User: The target is a VapC family toxin of a type II toxin-antitoxin system from Cytophagales.

Target sequence: MYLLDTNVIIDYCNSKLPIQARVYIEKLEPAISFITVIELFAGIGISKEEKTILEKFVELSLVYDKIGSDIIDTTIKIRIKSKAKLPDCIIAATAIVHNLVLLTRNVDDFKNIEGLHVINPHIL

Starting nanobody, numbered sequentially like the target: EVQLVESGGGLVQAGGSLRLFCAASGFTFSSYSMAWLRQAPGKRREWVALIGEDDDTGYADSVKDRFTISRDNAKNTVSLQMNSLKPEDTAIYFCARHLPFFYDLWGQGTQVTVSS

Computed backbone of the complex, before any changes:
């Protein structure tokens, strides 16, 4: 099961992903963090059509919106060991705790986080 | 009304060819990605081919180099040319309108049967 980052979702909506990557993502049961929900709908320039598509995507996705001690503790460990921004630490902790593979274009932002598996779908 | 209608299915011997057609109506066809999917008896529906708004294409590994998806925006049609057919290709084939993350419009399907 896969955790999708905001940039992958936006790239999909804007037809920037290769067709093989789009199909790969659609064969999977998508999961997202509540951070990703906030980022998707707080974005500047979202059209009514894009908003409708994103709302349906979130409805169909597994949303991790409950922060337990496991995620808090893991976020703290990541924050201490890296210079990653707090939202990225929460996303990485969510993937680690729930044993998910993180799909993101920005692999470099996450590559030094122990226990995290990261894939860039643009190169599938 | 908004609809997709498939045609061109039938019975064919292994090694043969068929061409499926999908006629779209009631929406701005050129603005959407389109796909073919199939469902064999007792199996889940699986993706076969996708064609983007810009005519970029993608194929499932099982049909790559044997099947060709194409579109004609002037006629509002998407086609699937199926060559070198195998008994494993026996399925109901569906045309679908592809949105990011899901398919929101489906045809009724057309049966393809490949005999050995």
């Amino acid at each position: 099961m896969y955790l999708l980052d905001t940039n992958v979702i936006i790239d999909y909506c804007n037809s920037k992903l290769p067709i093989q990557a789009r199909v790969y993502i659609e064969k999977l049961e998508p999961a997202i963090s509540f951070i990703t929900v906030i980022e998707l709908f707080a974005g500047i320039g979202i059209s009514k059509e894009e908003k409708t598509i994103l709302e349906k995507f979130v409805e169909l996705s597994l949303v991790y919106d409950k922060i337990g001690s496991d995620i808090i503790d893991t976020t703290i460990k990541i924050r201490i060991k890296s210079k990653a921004k707090l939202p990225d630490c929460i996303i990485a902790a969510t993937a680690i705790v729930h044993n998910l593979v993180l799909l993101t274009r920005n692999v470099d932002d996450f590559k030094n986080i122990e226990g995290l598996h990261v894939i860039n779908p643009h190169i599938l | 009304e908004v609809q997709l209608v498939e045609s061109g299915g039938g019975l064919v011997q292994a090694g043969g060819s068929l061409r499926l057609f999908c006629a779209a109506s009631g929406f701005t066809f050129s603005s959407y990605s389109m796909a073919w999917l199939r469902q064999a008896p007792g199996k889940r529906r699986e993706w076969v081919a996708l064609i983007g708004e810009d005519d970029d294409t993608g194929y499932a590994d099982s049909v790559k180099d044997r099947f060709t998806i194409s579109r004609d925006n002037a006629k509002n049609t998407v086609s699937l040319q199926m060559n070198s057919l195998k008994p494993e290709d026996t399925a109901i084939y569906f045309c679908a309108r592809h949105l990011p993350f899901f398919y929101d419009l489906w045809g009724q399907g057309t049966q393809v049967t490949v005999s050995s």

Expert: All structures here are computed, and calculation, not measurement, decides whether a change strengthens, weakens or maintains binding.

User: The first trial puts glycine in place of the nanobody's His98, in CDR3. What happens?

Expert: The predicted effect is negative. His98 hydrogen-bonds to the target's Tyr12 and Glu26 and rests against the tyrosine. With glycine, the nanobody cannot be placed reliably on the target. Glycine both removes the side chain and frees the backbone, and either could matter.

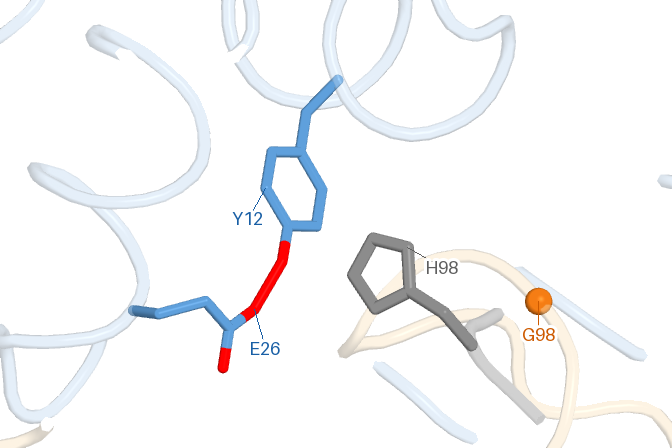
Glycine in place of His98, near Tyr12 and Glu26, with the old side chain gray, the new residue orange and the target's residues blue. In every panel, a dashed line is a polar contact in that particular model; the text follows the consensus of the predictions, so the two can differ.

User: What about phenylalanine in place of Asp56, in CDR2, with aspartate in place of Pro100, in CDR3?

Expert: The pair scores below the incumbent, still the starting design. Asp56 lies against the target's Ile19, and Pro100 against its Tyr12, Cys13 and Ile53; the variant's position is uncertain. A charge may suit that largely nonpolar patch poorly, but the two changes cannot be separated.

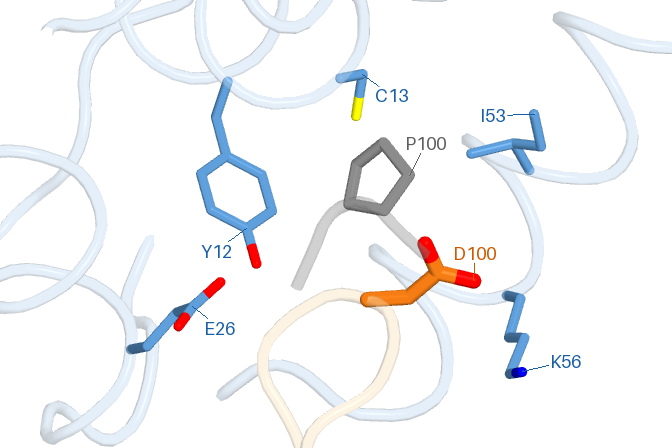
Aspartate in place of Pro100, with the target's Tyr12, Cys13 and Ile53.

User: And tryptophan in place of Leu50, in CDR2?

Expert: It is predicted to bind more weakly. Leu50 makes a hydrophobic contact with Ile19, on a target helix, while tryptophan yields no dependable model of the complex. Its large, rigid rings may not fit the space leucine occupies.

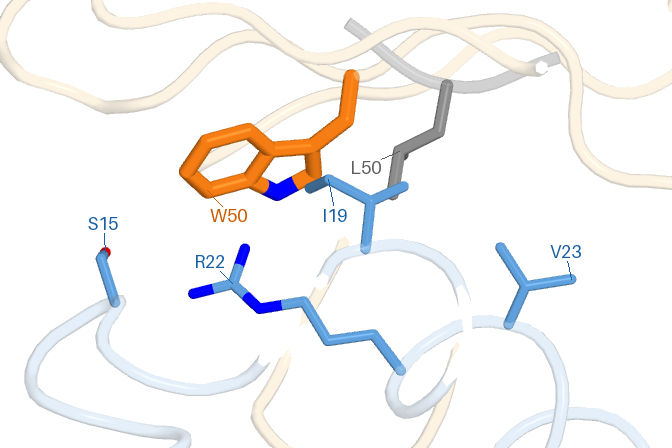
Tryptophan in place of Leu50, with the target's Ile19, Arg22 and Val23.

User: Suppose lysine goes in place of Leu50 and arginine in place of Tyr59, also in CDR2.

Expert: The calculation disfavors the combination. Tyr59 has no lasting contact to lose, whereas Leu50 touches the target's Ile19. The new arrangement is unresolved. Lysine would bring a charge to a hydrophobic contact, though this trial alone cannot assign the blame.

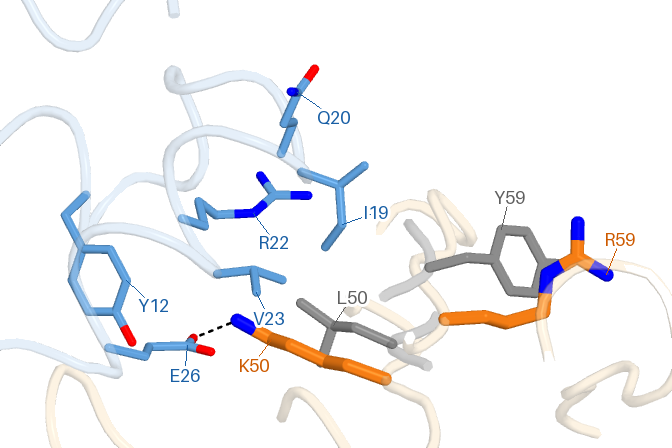
Lysine in place of Leu50 and arginine in place of Tyr59, with the target's Ile19, Gln20 and Arg22.

User: How does CDR3 take phenylalanine in place of Pro100 and serine in place of Phe101?

Expert: This variant is expected to be a weaker binder. In the incumbent, Phe101 sits against the target's Ile9, Tyr12, Cys13 and Phe57, beside the patch Pro100 covers. The variant finds no convincing placement. Losing proline's rigidity, losing the ring at 101, or both could be responsible.

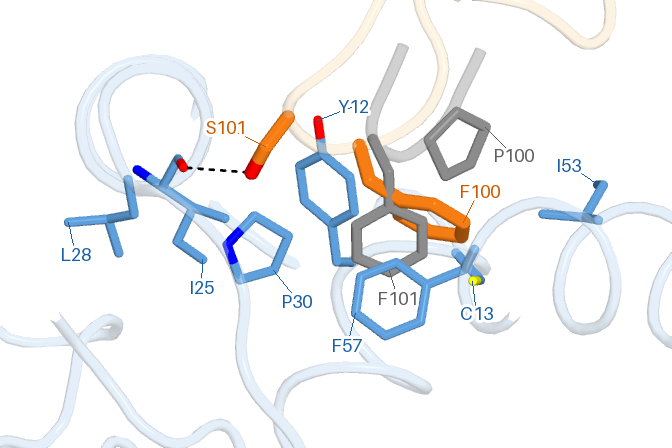
Phenylalanine in place of Pro100 and serine in place of Phe101, with the target's Tyr12, Cys13, Ile53 and Phe57.

User: What does serine in place of His98 do?

Expert: It scores about level with the incumbent, which stays. Serine only grazes the target's Glu26, giving up histidine's hydrogen bonds and its contact with Tyr12. Those interactions therefore seem dispensable here, and glycine's trouble may have come from a looser backbone.

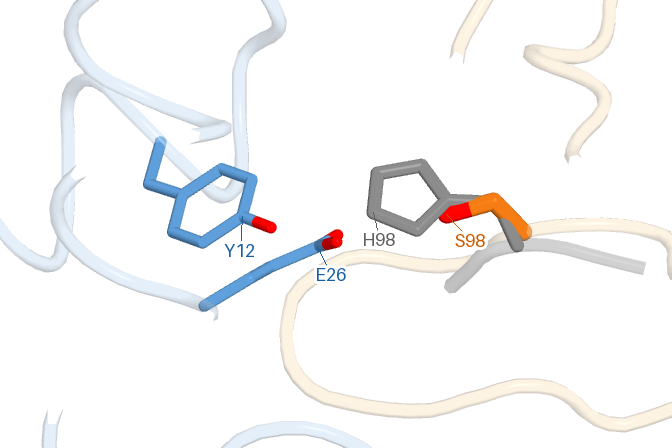
Serine in place of His98, with the target's Tyr12 and Glu26.

User: Next is tyrosine in place of Leu50, with glutamate in place of Phe101.

Expert: Together they have a negative predicted effect. The original residues both meet hydrophobic target side chains, Leu50 at Ile19 and Phe101 around Ile9 and Phe57, and no trustworthy complex emerges without them. Tyrosine may crowd the first site, and glutamate would be costly to bury in the second.

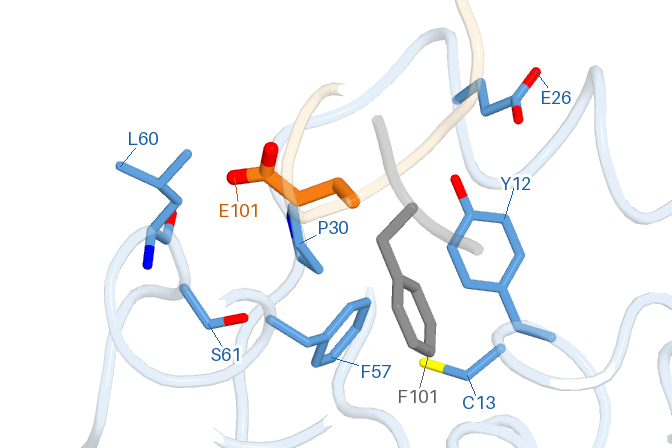
Glutamate in place of Phe101, with the target's Tyr12, Cys13 and Phe57.

User: And arginine in place of Phe102, in CDR3?

Expert: That is predicted to bind more weakly. Phe102 leans on the target's Lys56 and Leu60, both helical, while the arginine variant has no clear docking position. A ring can cover leucine and the hydrocarbon stretch of lysine, whereas arginine probably suffers beside lysine's positive charge.

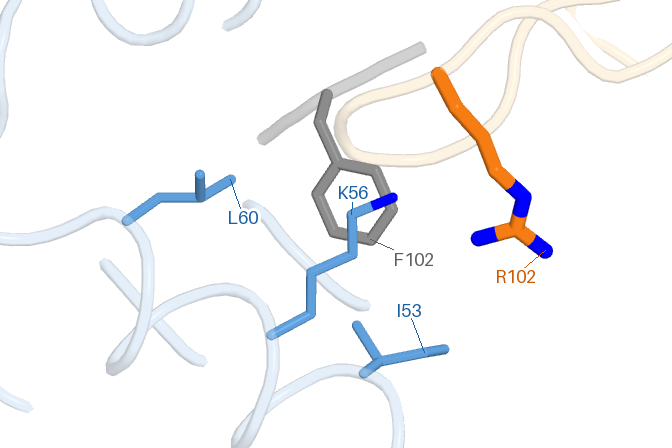
Arginine in place of Phe102, with the target's Ile53, Lys56 and Leu60.

User: What if arginine goes in place of Tyr59 on its own?

Expert: The predicted effect is neutral, and the incumbent stands. Neither residue touches the target consistently, although Phe102 loses its contact with the target's Leu60. This points to lysine at 50 as the likelier problem in the earlier pairing.

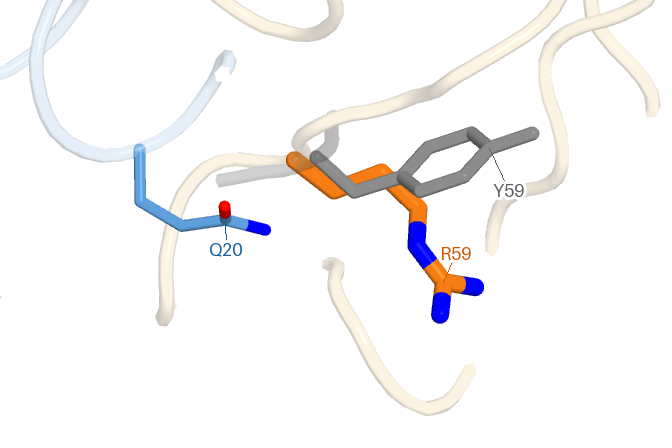
Arginine in place of Tyr59, with the target's Gln20.

User: How about aspartate in place of Glu53 and isoleucine in place of Thr57, both in CDR2?

Expert: The calculation has no real preference, so neither is kept. Glu53 only brushes the target's Ser15 and Arg22, and the shorter aspartate makes no regular contact. Isoleucine, like threonine, just skims the target's Ile19. Little is given up or gained.

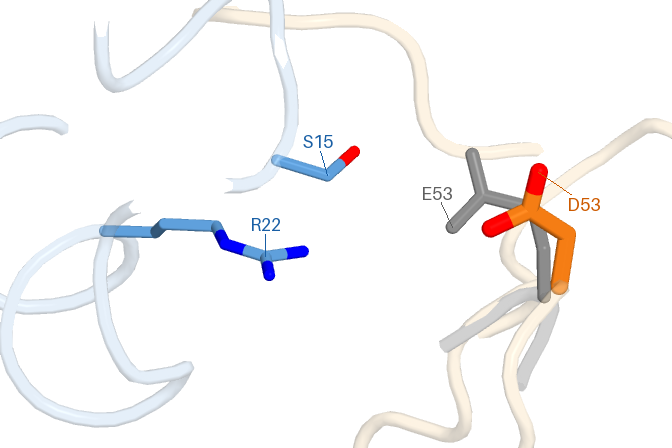
Aspartate in place of Glu53, with the target's Ser15 and Arg22.

User: What comes of phenylalanine in place of Leu50?

Expert: It scores below the incumbent. Leucine's fit against the target's Ile19 gives way to an uncertain placement. Phenylalanine is hydrophobic too, so this result and the tryptophan one suggest that size and shape matter here.

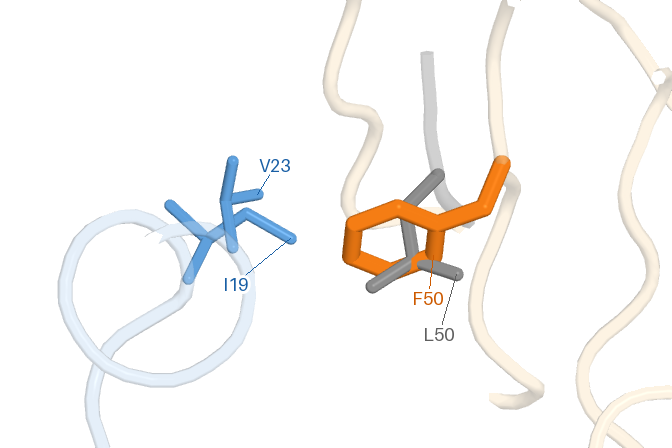
Phenylalanine in place of Leu50, with the target's Ile19 and Val23.

User: Now glutamine in place of Asp56, along with proline in place of Tyr103, in CDR3.

Expert: The pair is favored by the calculation, and both changes enter the new incumbent. Glutamine keeps aspartate's contact with the target's Ile19. Proline drops tyrosine's faint contact with the target's Glu26, and His98 no longer bonds to or rests on Tyr12. These contacts do not explain the gain. A neutral side chain beside Ile19 or a stiffer CDR3 might help, but neither change is tested alone.

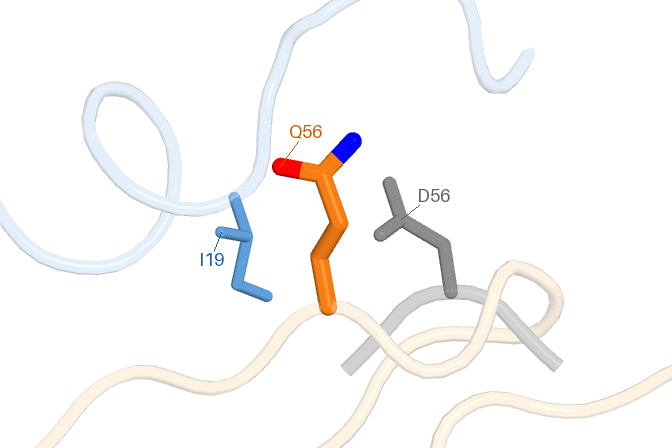
Glutamine in place of Asp56, with the target's Ile19.

User: From there, what does glycine in place of Thr57 do?

Expert: It is predicted to bind more tightly and is carried forward. In the incumbent, the backbone of Thr57 hydrogen-bonds to the target's Gln20; glycine lacks that bond and only lightly meets Ile19. The contacts offer no explanation, though glycine may let CDR2 settle differently.

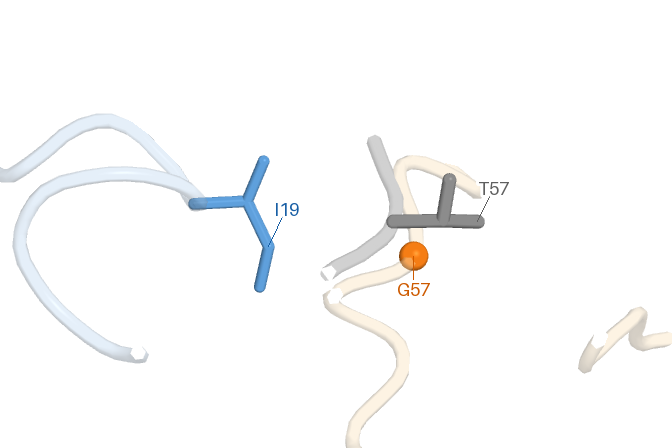
Glycine in place of Thr57, with the target's Ile19.

User: And alanine in place of Ser33, in CDR1?

Expert: The predicted effect is positive, making this the incumbent. Serine hydrogen-bonds to the target's Arg22, which alanine scarcely reaches. Removing the hydroxyl may leave the arginine freer to pair with the nanobody's Glu53, though that is an inference.

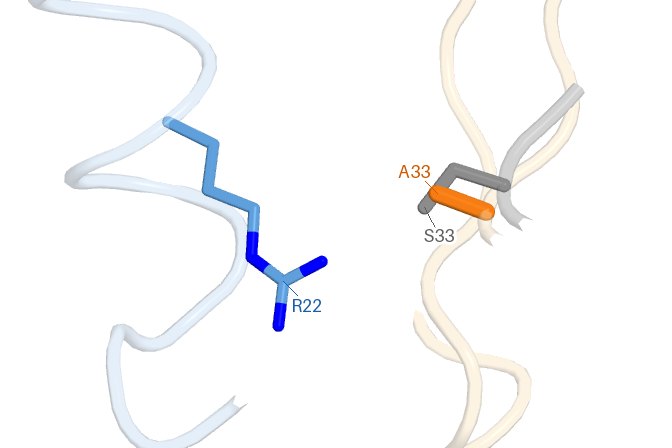
Alanine in place of Ser33, with the target's Arg22.

User: What about tyrosine in place of Phe102?

Expert: Predicted binding is essentially unchanged, so phenylalanine stays. Phe102 now touches the target's Ile53, Lys56 and Leu60, and tyrosine retains the latter two. Set beside the arginine result, this suggests that an aromatic ring suits the site, with no benefit from a hydroxyl.

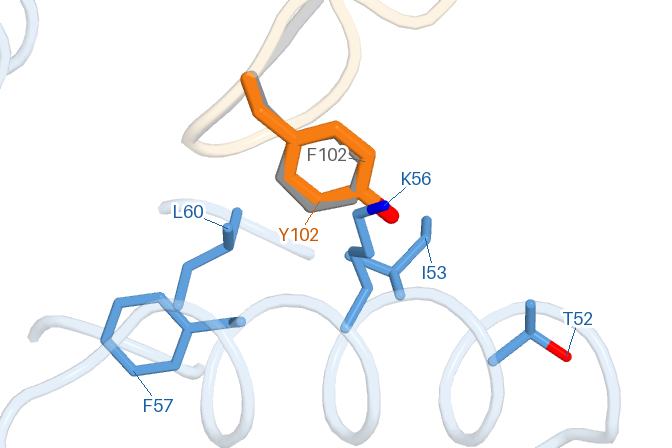
Tyrosine in place of Phe102, with the target's Ile53, Lys56 and Leu60.

User: What does aspartate in place of Glu53 do alone, in this incumbent?

Expert: It scores far below the incumbent. Glu53 now forms a salt bridge with the target's Arg22 and a hydrogen bond to Ser15, in a target loop. Aspartate, one carbon shorter, holds neither. Leu50 also loses contact with Arg22 and His98 its bond to Glu26, while Phe101 gains a backbone hydrogen bond to Tyr12. The same change was tolerated earlier, alongside isoleucine at 57, probably because Glu53 was then hardly engaged.

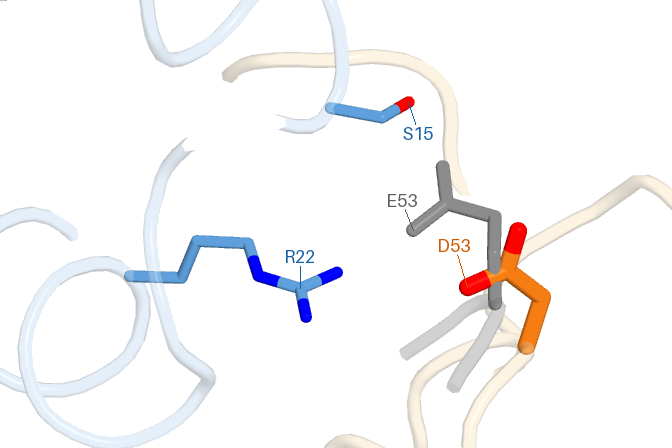
Aspartate in place of Glu53, with the target's Ser15 and Arg22.

User: And alanine in place of Phe101?

Expert: The variant is expected to be a much weaker binder. Phe101 nestles among the target's Ile9, Tyr12, Ile25 and Phe57, and with alanine no reliable complex is found. A methyl group presumably leaves that hydrophobic site unfilled, which also fits the paired trials with serine and glutamate here.

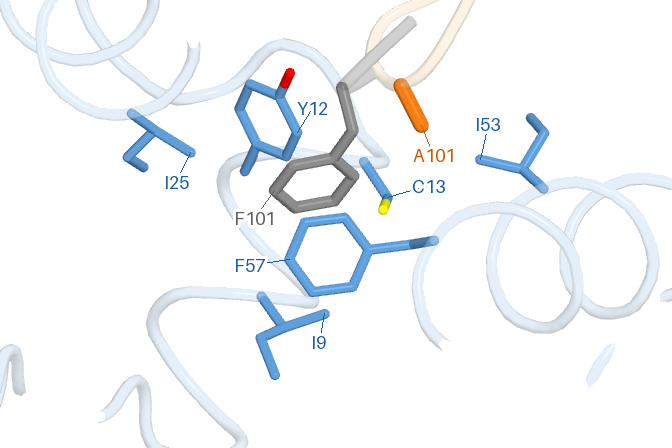
Alanine in place of Phe101, with the target's Ile9, Tyr12, Ile25 and Phe57.

User: Which design comes out best overall?

Expert: The one with alanine at 33, glutamine at 56, glycine at 57 and proline at 103. It scores far above the start, and its interface is predicted with confidence.

Final sequence: EVQLVESGGGLVQAGGSLRLFCAASGFTFSSYAMAWLRQAPGKRREWVALIGEDDQGGYADSVKDRFTISRDNAKNTVSLQMNSLKPEDTAIYFCARHLPFFPDLWGQGTQVTVSS

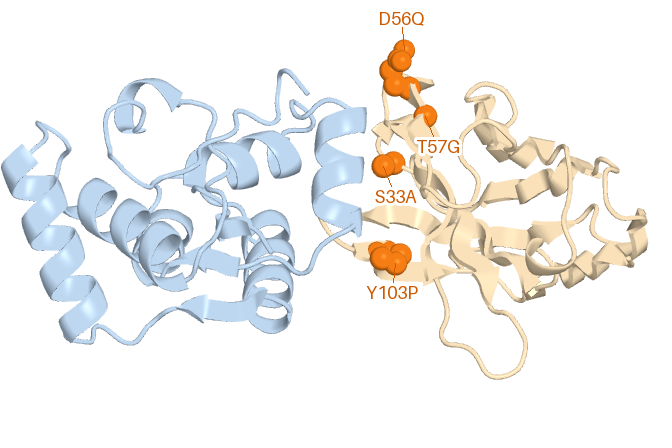
The final complex, with the target pale blue, the nanobody pale orange and the side chains that differ from the start as orange spheres.

User: What does this target want from a binder?

Expert: The predictions favor a hydrophobic CDR3 against the target's helices. Phe101 fills the site formed by Ile9, Tyr12, Ile25 and Phe57, and phenylalanine or tyrosine at 102 covers Lys56 and Leu60. Pro100 meets Tyr12, Cys13 and Ile53, although it is never changed alone.

In CDR2, they favor leucine at 50, against the target's Ile19 and Arg22, and glutamate at 53, long enough to reach Arg22 and Ser15. Small residues are preferred at 33 and 57, even at the cost of hydrogen bonds, and glutamine at 56 with proline at 103 is favored as a pair. His98 bonds to the target's Glu26, though serine does about as well in the starting design. The framework contributes untested contacts, from Trp47 to the target's Val23, Glu26 and Lys27, and from Asp61 through a salt bridge to Lys27.

The calculations argue against aromatic rings and probably lysine at 50, glycine at 98, losing the ring at 101, arginine at 102, and shortening Glu53 once its salt bridge has formed.